Target, 6649_t:CDS:1 from Ambispora (possibly a single domain of the protein): MKKFSRSWSISSTNNKNALSKTLNKSSNHESDYLDLKQVSFEKPVSWILVKQLKDEGEIAPDKLIYLNDLYGSLVIPRIYLGSRHAALDKDWLTDHNITHILTVAHNLKPAFPQEYAYKVIRIRDSPNENILEHFDSCHQFIEKALSDERSNVLIHCQAGISRSASALTAYLMKSQKMQYDKALTLVMSKRSFVCPNLGFRYQLQLYERLGCNQPKKHLQYWKFLIQLRGRALVE

Starting minibinder: MSNLKYSDSALEKLIEIAKEYMKELADYYNDLSPEEKKELKPEINELLRDFAAFLKFHAKAIEEQIKRKLQ

The two are predicted to dock like this:
């Protein structure tokens, strides 16, 4: 299809100029951040256009931080932590050589199921969700991806703040034998607004106590499950 | 009693929680060796008592909430 979107085409000078004006303004105000969110939500921002403006020096330095936060952040070699915007932008995925996508979200479906290898963990960002039972299978998916040297992994949820950050933290804990607080600190150092909800933080700490392996083989897991289900029953 | 607030579907949720927990715990137990079963018996019995107490507490609390709404 050769049809250009009036809002999204790189060849559209008016769209490029409007985006450039928004991104080229230096900002330390919340209103400018909201402007970037408005562009993302109402008219999806194309990575090709953003990258072209970046290559031309048309993006203010402080806006570059927000653009990385909008899409995805490289945390360790070949593993990106990101938002649904990264997962929905094929140009971003291609430019970052993504081959495997781990989706940790209740209501997000694979956007390109015939082009990427997906694993989907359907949980909400709630302290009452059981993410602990998924950490081993997430680890297996990431390890399988990385066994091919050409493969890169995107781990994402809606915003790349809690659910996907928890899965990546657990991966680091198991794969690199990192303590919980060190693994989470590493993730936060690469994506600064990462903040797993308190229930997921407890579950990460429990995963560590269980040896980062087969949580269901430990009696402590079953005691945790009763407590978790009790909290989920009450509003 | 408790100031807990339950949804209208809470009794159905409690029943499903009970079914799921018992199935998963039975699968865990059946996967243990005979030696592990003997060693872990006291802790498994404690889990079953805790689960029974969990069911009793929430079922009673849900019943009391329903009664208050019907008055």
């Amino acid at each position: 299809m050769k049809k250009f979107s009036r809002s999204w085409s790189i060849s559209s000078t008016n769209n490029k100029n409007a985006l450039s004006k928004t991104l080229n303004k230096s900002s330390n105000h919340e209103s400018d951040y909201l402007d970037l969110k408005q562009v993302s939500f109402e008219k999806p921002v194309s990575w090709i256009l953003v990258k072209q403006l970046k290559d031309e020096g048309e993006i203010a330095p402080d806006k570059l931080i927000y653009l990385n936060d909008l899409y995805g952040s490289l945390v360790i070699p070949r593993i990106y932590l990101g938002s649904r915007h990264a997962a929905l932008d094929k140009d971003w995925l291609t430019d970052h050589n993504i081959t495997h996508i781990l989706t940790v979200a209740h209501n997000l479906k694979p956007a390109f199921p015939q082009e990427y290898a997906y694993k989907v963990i359907r949980i909400r960002d709630s302290p009452n969700e059981n993410i602990l039972e998924h950490f081993d299978s997430c680890h297996q998916f990431i390890e399988k991806a990385l066994s091919d040297e050409r493969s890169n992994v995107l781990i994402h949820c809606q915003a790349g703040i809690s659910r996907s950050a928890s899965a990546l933290t657990a991966y680091l804990m198991k794969s690199q034998k990192m303590q919980y607080d060190k693994a989470l600190t590493l993730v936060m150092s690469k994506r600064s607004f990462v903040c797993p909800n308190l229930g997921f933080r407890y579950q990460l700490q429990l995963y560590e106590r269980l040896g980062c392996n087969q949580p269901k083989k430990h009696l402590q897991y079953w005691k945790f499950l009763i407590q978790l289900r009790g909290r989920a029953l009450v509003e | 009693m408790s100031n807990l607030k339950y949804s209208d579907s809470a009794l159905e949720k409690l029943i499903e929680i009970a079914k799921e927990y018992m199935k998963e715990l039975a699968d865990y137990y059946n996967d243990l060796s005979p030696e592990e079963k003997k060693e872990l018996k006291p802790e498994i019995n404690e889990l079953l008592r805790d689960f029974a107490a969990f069911l009793k507490f929430h079922a009673k609390a849900i019943e009391e909430q329903i009664k208050r709404k019907l008055q």

All structures and outcomes below are computed predictions, and none was measured experimentally.

## Trial 1: K5->E/E24->Y/L47->P

In the starting binder, the first template, loop residue K5 shared a backbone hydrogen bond with target E235. E24 in helix 1 lay against target W222, and L47 in helix 2 against target W222 and K223. The variant ranked lower and was dropped. It could not be placed reliably on the target, so its contacts were unknown. Proline may have distorted helix 2 at the interface, although its effect was not isolated.

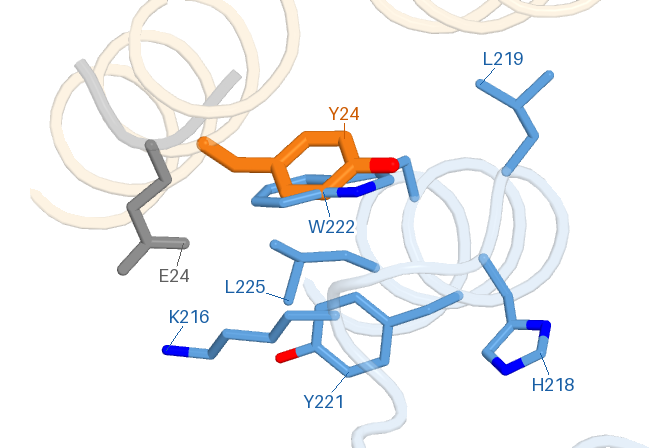
E24->Y is overlaid on the template's pose near target Y221, W222 and L225, with the old side chain gray, the new one orange and target residues blue. Only one of the repeated predictions is pictured each time, with dashes for its possible hydrogen bonds; the description keeps to bonds found in a majority of the models.

## Trial 2: D50->M/H58->T

Both substitutions lay in helix 2, where D50 had no stable target contact and H58 rested on target L233. The pair was computed to be unfavorable, and the template was retained. No dependable binding mode emerged. Threonine, short and β-branched, may have covered L233 poorly or weakened the helix.

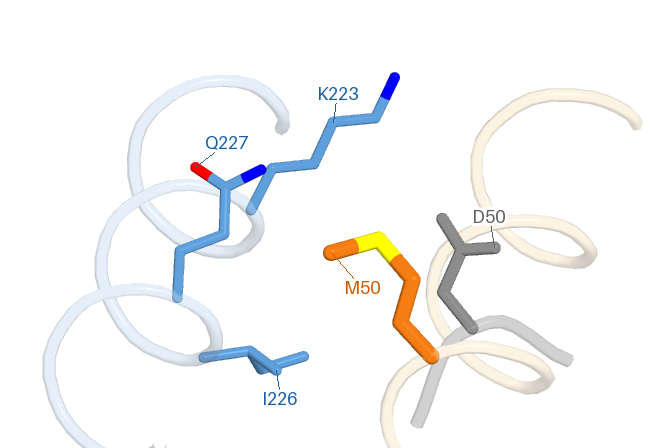
D50->M is shown with target K223, I226 and Q227.

## Trial 3: E24->Y/L25->M/H58->M

Binder E24 and L25, neighbors in helix 1, both touched target W222, while H58 touched target L233. Predicted affinity fell, leaving the template unchanged. The variant's position on the target was uncertain, so contacts could not explain the loss or assign it to one substitution.

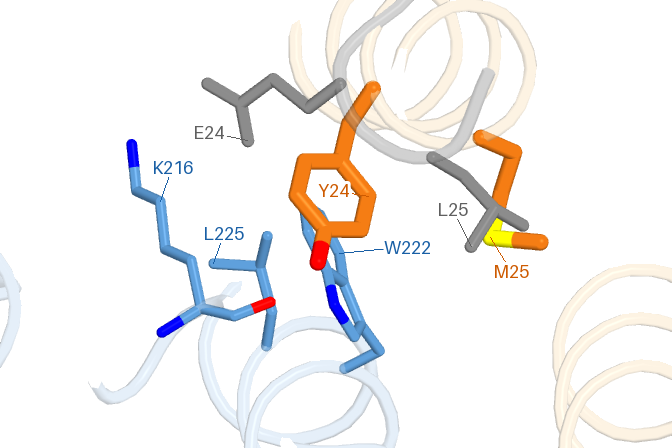
E24->Y/L25->M is overlaid on the template's pose beside target K216, W222 and L225.

## Trial 4: D8->P/D50->Q

Neither binder aspartate, D8 in the N-terminal loop or D50 in helix 2, touched the target consistently. This variant came out ahead in the prediction and became the template. P8 grazed target E235, and Q50 grazed target K223. Such light contacts explained little, but proline may have stiffened the loop, and removing D8 may have eased repulsion from the acidic E235.

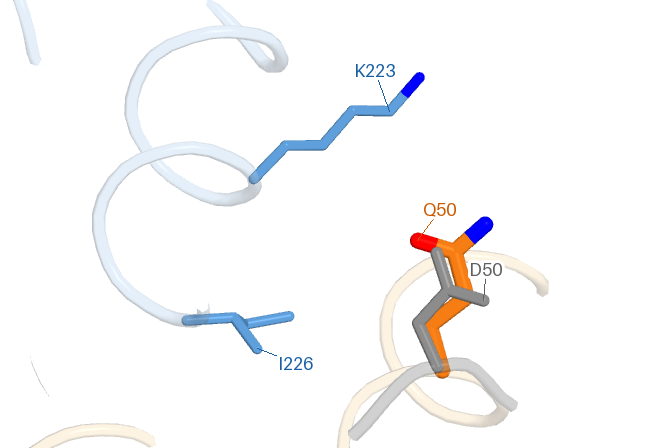
D50->Q is shown with target K223 and I226.

## Trial 5: H58->F/K67->R

In helix 2, H58 contacted target L233, whereas K67 had no regular partner on the target. The substitutions were predicted to diminish binding and were not kept. No reliable complex was obtained. Threonine, methionine and phenylalanine at binder position 58 had each appeared in a lower-ranked variant, suggesting that histidine's compact, polar ring suited the site, though each had come with other changes.

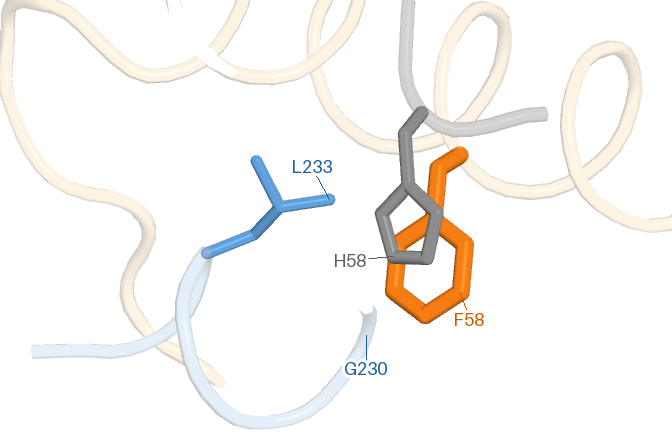
H58->F is shown with target G230 and L233.

## Trial 6: A10->G/L47->F/F54->E

A10 in helix 1 brushed target L233. In helix 2, L47 met target W222, and F54 covered target I226 and G230. Predicted affinity fell sharply, and the template stood. The variant had no well-defined placement. Plausibly, glutamate put a charge against a nonpolar patch, glycine loosened helix 1, or phenylalanine crowded the target tryptophan.

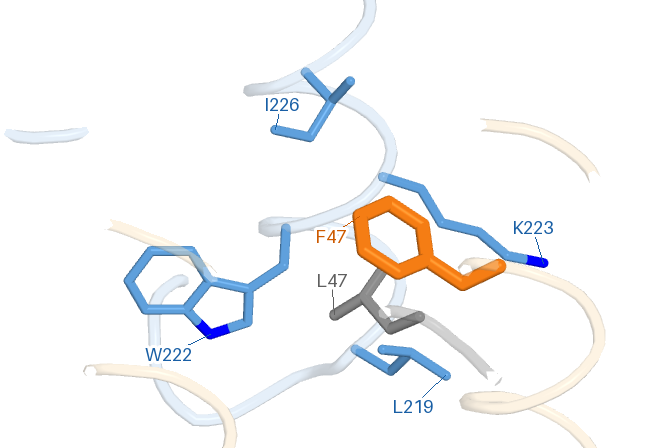
L47->F is shown with target L219, W222, K223 and I226.

## Trial 7: S7->K/Y21->M

Loop residue S7 touched target E235. Y21 in helix 1 lay against target W222, L225 and I226 and hydrogen-bonded to the W222 backbone. The variant ranked far higher and was adopted as the template.

K7 hydrogen-bonded to the backbone of target A232, paired backbone to backbone with target L233, and lay along L233, V234 and E235. M21 gave up the contacts with target W222, kept L225 and I226, and reached R229. The gain may have reflected a better-anchored loop, a flexible nonpolar side chain fitting the target helix more readily than tyrosine, or both.

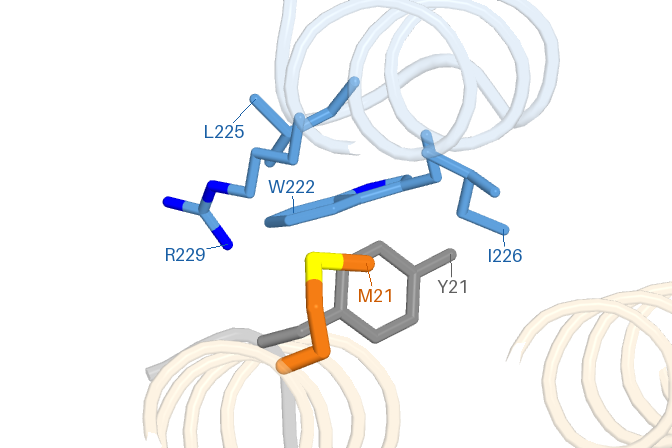
Y21->M is shown with target W222, L225, I226 and R229.

## Trial 8: K13->Q/S33->T/P34->E

K13 in helix 1 made marginal contact with target L233. S33, in the loop between the helices, and P34, at the start of helix 2, had no lasting target contacts. The combination came out behind in the prediction and was set aside. Q13 skimmed target A232 and L233, while T33 and E34 remained unengaged. The contacts did not explain the decline, which might have arisen from a disturbed turn between the helices.

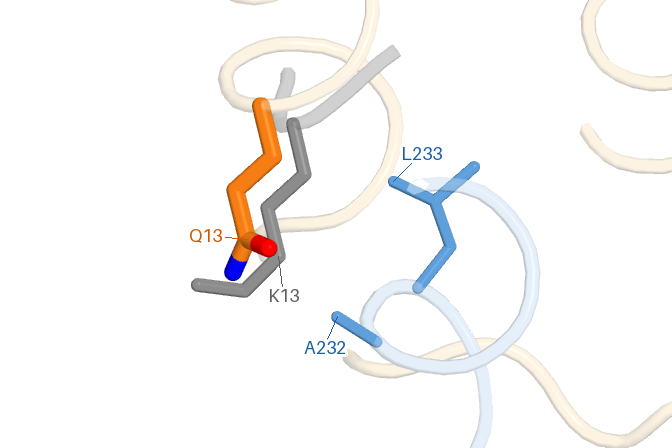
K13->Q is shown with target A232 and L233.

## Trial 9: K5->Y/A10->I/L47->I

Binder K5 formed its backbone hydrogen bond with target E235, A10 lightly touched target L233, and L47 sat against target W222 and K223. These substitutions were computed to be strongly unfavorable, and none was carried forward.

Y5 had no stable contact, I10 settled on target L233, and I47 met target L219 and W222. Binder K7 lost both hydrogen bonds and its packing against L233, possibly displaced by the bulkier I10. New contacts elsewhere, including a salt bridge from binder E36 to target K217, apparently did not make up for the loosened loop.

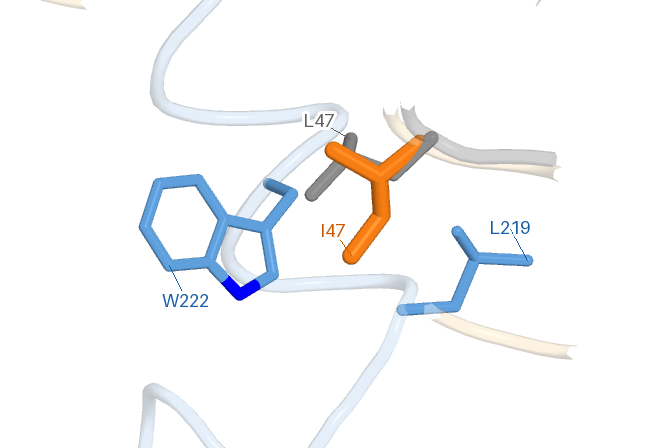
L47->I is shown near target L219 and W222, with the template overlaid on the variant's pose.

## Trial 10: E24->D/Y28->R/F54->I

In this template, E24 touched target W222 and formed a salt bridge with target R229. Y28 in helix 1 contacted target K217, L219 and W222, and F54 covered target I226 and G230. The variant ranked far lower and was discarded. No trustworthy arrangement of the complex was found. Losing two aromatic rings probably reduced nonpolar packing, while arginine may have been repelled by target K217 and aspartate may have fallen short of R229.

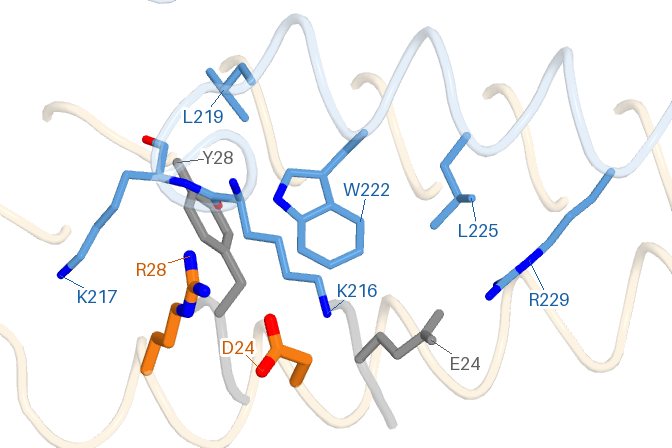
E24->D/Y28->R is overlaid on the template's pose near target K217, L219, W222 and R229.

## Trial 11: K13->Q/M22->P/N45->E

Binder K13 only grazed target L233, and neither M22 in helix 1 nor N45 in helix 2 engaged the target steadily. Together the substitutions were predicted to boost binding, and all three entered the template.

Q13 and A10 now rested on target L233, while binder L14 and I17 drew back from it. Y28 gained contact with target H218 and a hydrogen bond to the backbone of target L219. Proline usually disrupts a helix, but here it may have adjusted how helix 1 met the target. K13->Q had also appeared in the lower-ranked variant of trial 8, so it could not be credited alone.

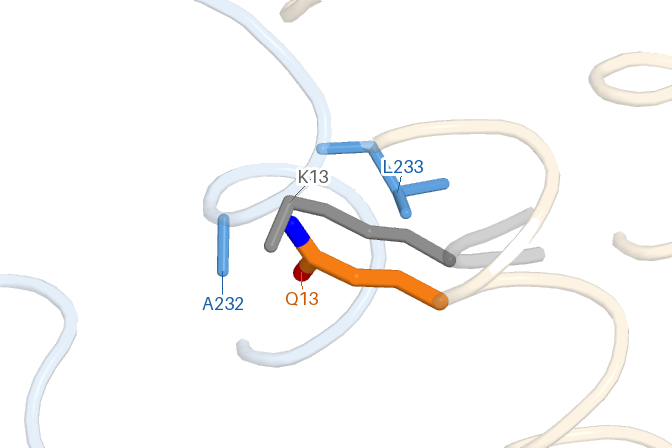
K13->Q is shown beside target A232 and L233.

## Trial 12: E24->M/D31->R

Both acidic residues of helix 1 formed salt bridges, E24 with target R229 and D31 with target K217, and E24 also touched target W222. Predicted affinity fell, so the template was kept. M24 still lay against W222, but R31 found no stable partner and both bridges disappeared. Binder L47 also lost target W222, and F54 lost target R229. Poorer charge complementarity with this basic surface was a likely cause.

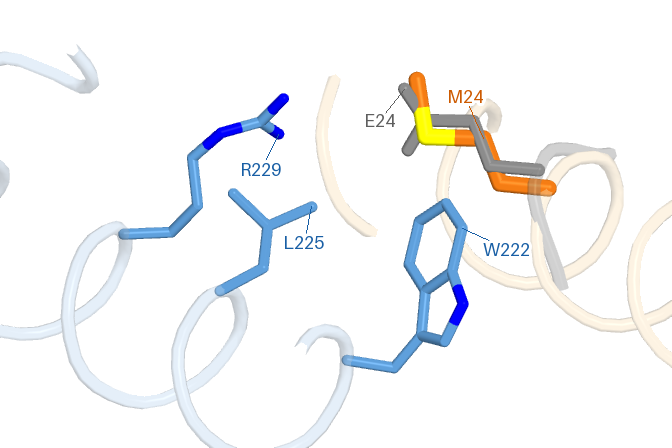
E24->M is shown with target W222, L225 and R229.

## Trial 13: K7->L/E24->W

Binder K7 held the target segment from A232 to E235 through hydrogen bonds and packing, while E24 engaged target W222 and R229. The variant came out far behind in the prediction and was not retained.

The binder shifted on the target. W24 hydrogen-bonded to the backbone of target K216 and K217 and nestled among K217, H218, L219 and W222. However, L7 made no persistent contact, L4 and Y6 left target V234, and K5 lost its bond to target E235. Binder E16 paired with target R229 but also approached the like-charged target E133. Release of the loop probably outweighed the tryptophan's new contacts.

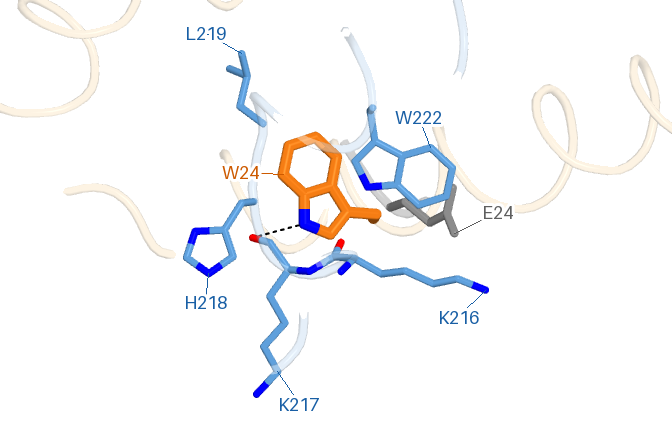
E24->W is shown near target K216, K217, H218, L219 and W222, with the template overlaid on the variant's pose.

## Trial 14: L4->R/D31->T

Loop residue L4 touched target V234, and D31 was paired with target K217. Predicted affinity was essentially unchanged, and the template stayed in place. R4 preserved the V234 contact, presumably through its aliphatic stem, while T31 lost the salt bridge. Unless R4 compensated, that bridge contributed little, which pointed to E24->M as the costlier substitution in trial 12.

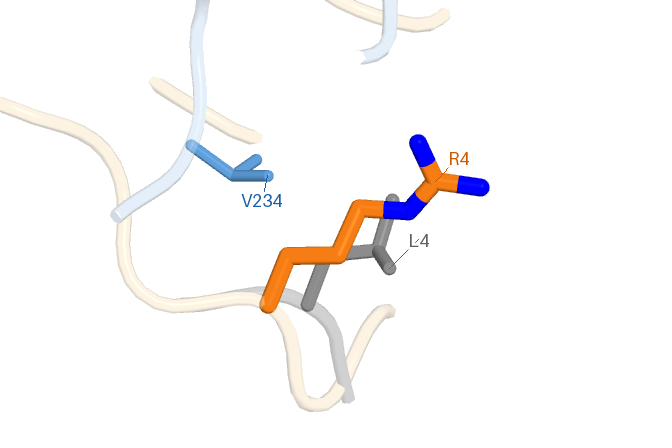
L4->R is shown with target V234.

## Trial 15: L14->V/M21->I

In helix 1, L14 had only slight contact with target L233, and M21 lay on target L225 and I226. The pair ranked lower and was dropped. V14 sat against L233, and I21 kept both of methionine's partners. The salt bridge to target R229 passed from binder E24 to E20, and L47 lost target L219. The β-branched residues may have suited the helix less well and subtly altered its seating.

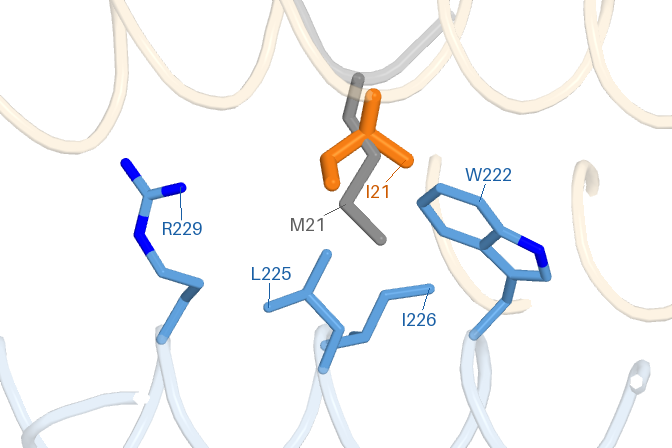
M21->I is shown with target W222, L225, I226 and R229.

## Final design and target preferences

The best design was the template from trial 11. It carried S7->K/D8->P/K13->Q/Y21->M/M22->P/N45->E/D50->Q, ranked far higher than the start and had a confidently predicted interface.

Final sequence: MSNLKYKPSALEQLIEIAKEMPKELADYYNDLSPEEKKELKPEIEELLRQFAAFLKFHAKAIEEQIKRKLQ

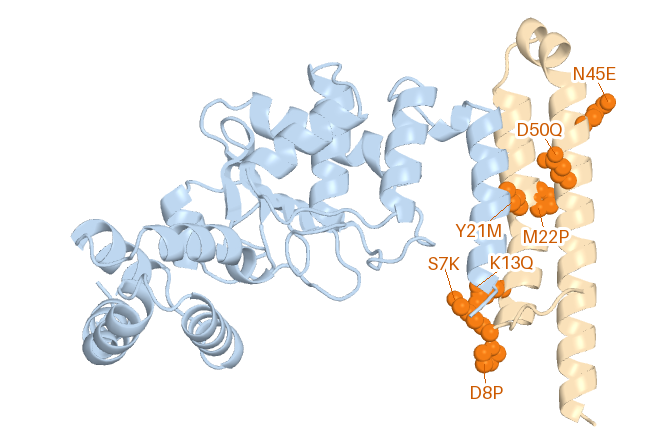
The final complex is shown with the target pale blue, the binder pale orange and side chains that differ from the start as orange spheres.

The predictions favored a binder that held two adjoining regions of the target. Along target A232 to E235, they favored a loop of binder residues 4 to 7, secured by hydrogen bonds from K5 and K7 to the target backbone. Aromatic Y6, small A10 and polar Q13 and H58 surrounded target L233.

Along the target's helical face, from L219 through W222 and I226 to G230, they favored nonpolar binder side chains: flexible M21, leucines at 25 and 47, and aromatic rings at 28, 51 and 54. Binder E24 complemented target R229, whereas positions 4 and 31 appeared more tolerant. These preferences were inferred from grouped substitutions, and Y6, L25 and F51 were never varied.

The predictions argued against detaching the binder's N-terminal loop, replacing E24, L47 or H58, removing the rings at 28 and 54, or introducing β-branched residues at 14 and 21 together. New contacts elsewhere did not rescue variants that had lost the loop's hydrogen bonds.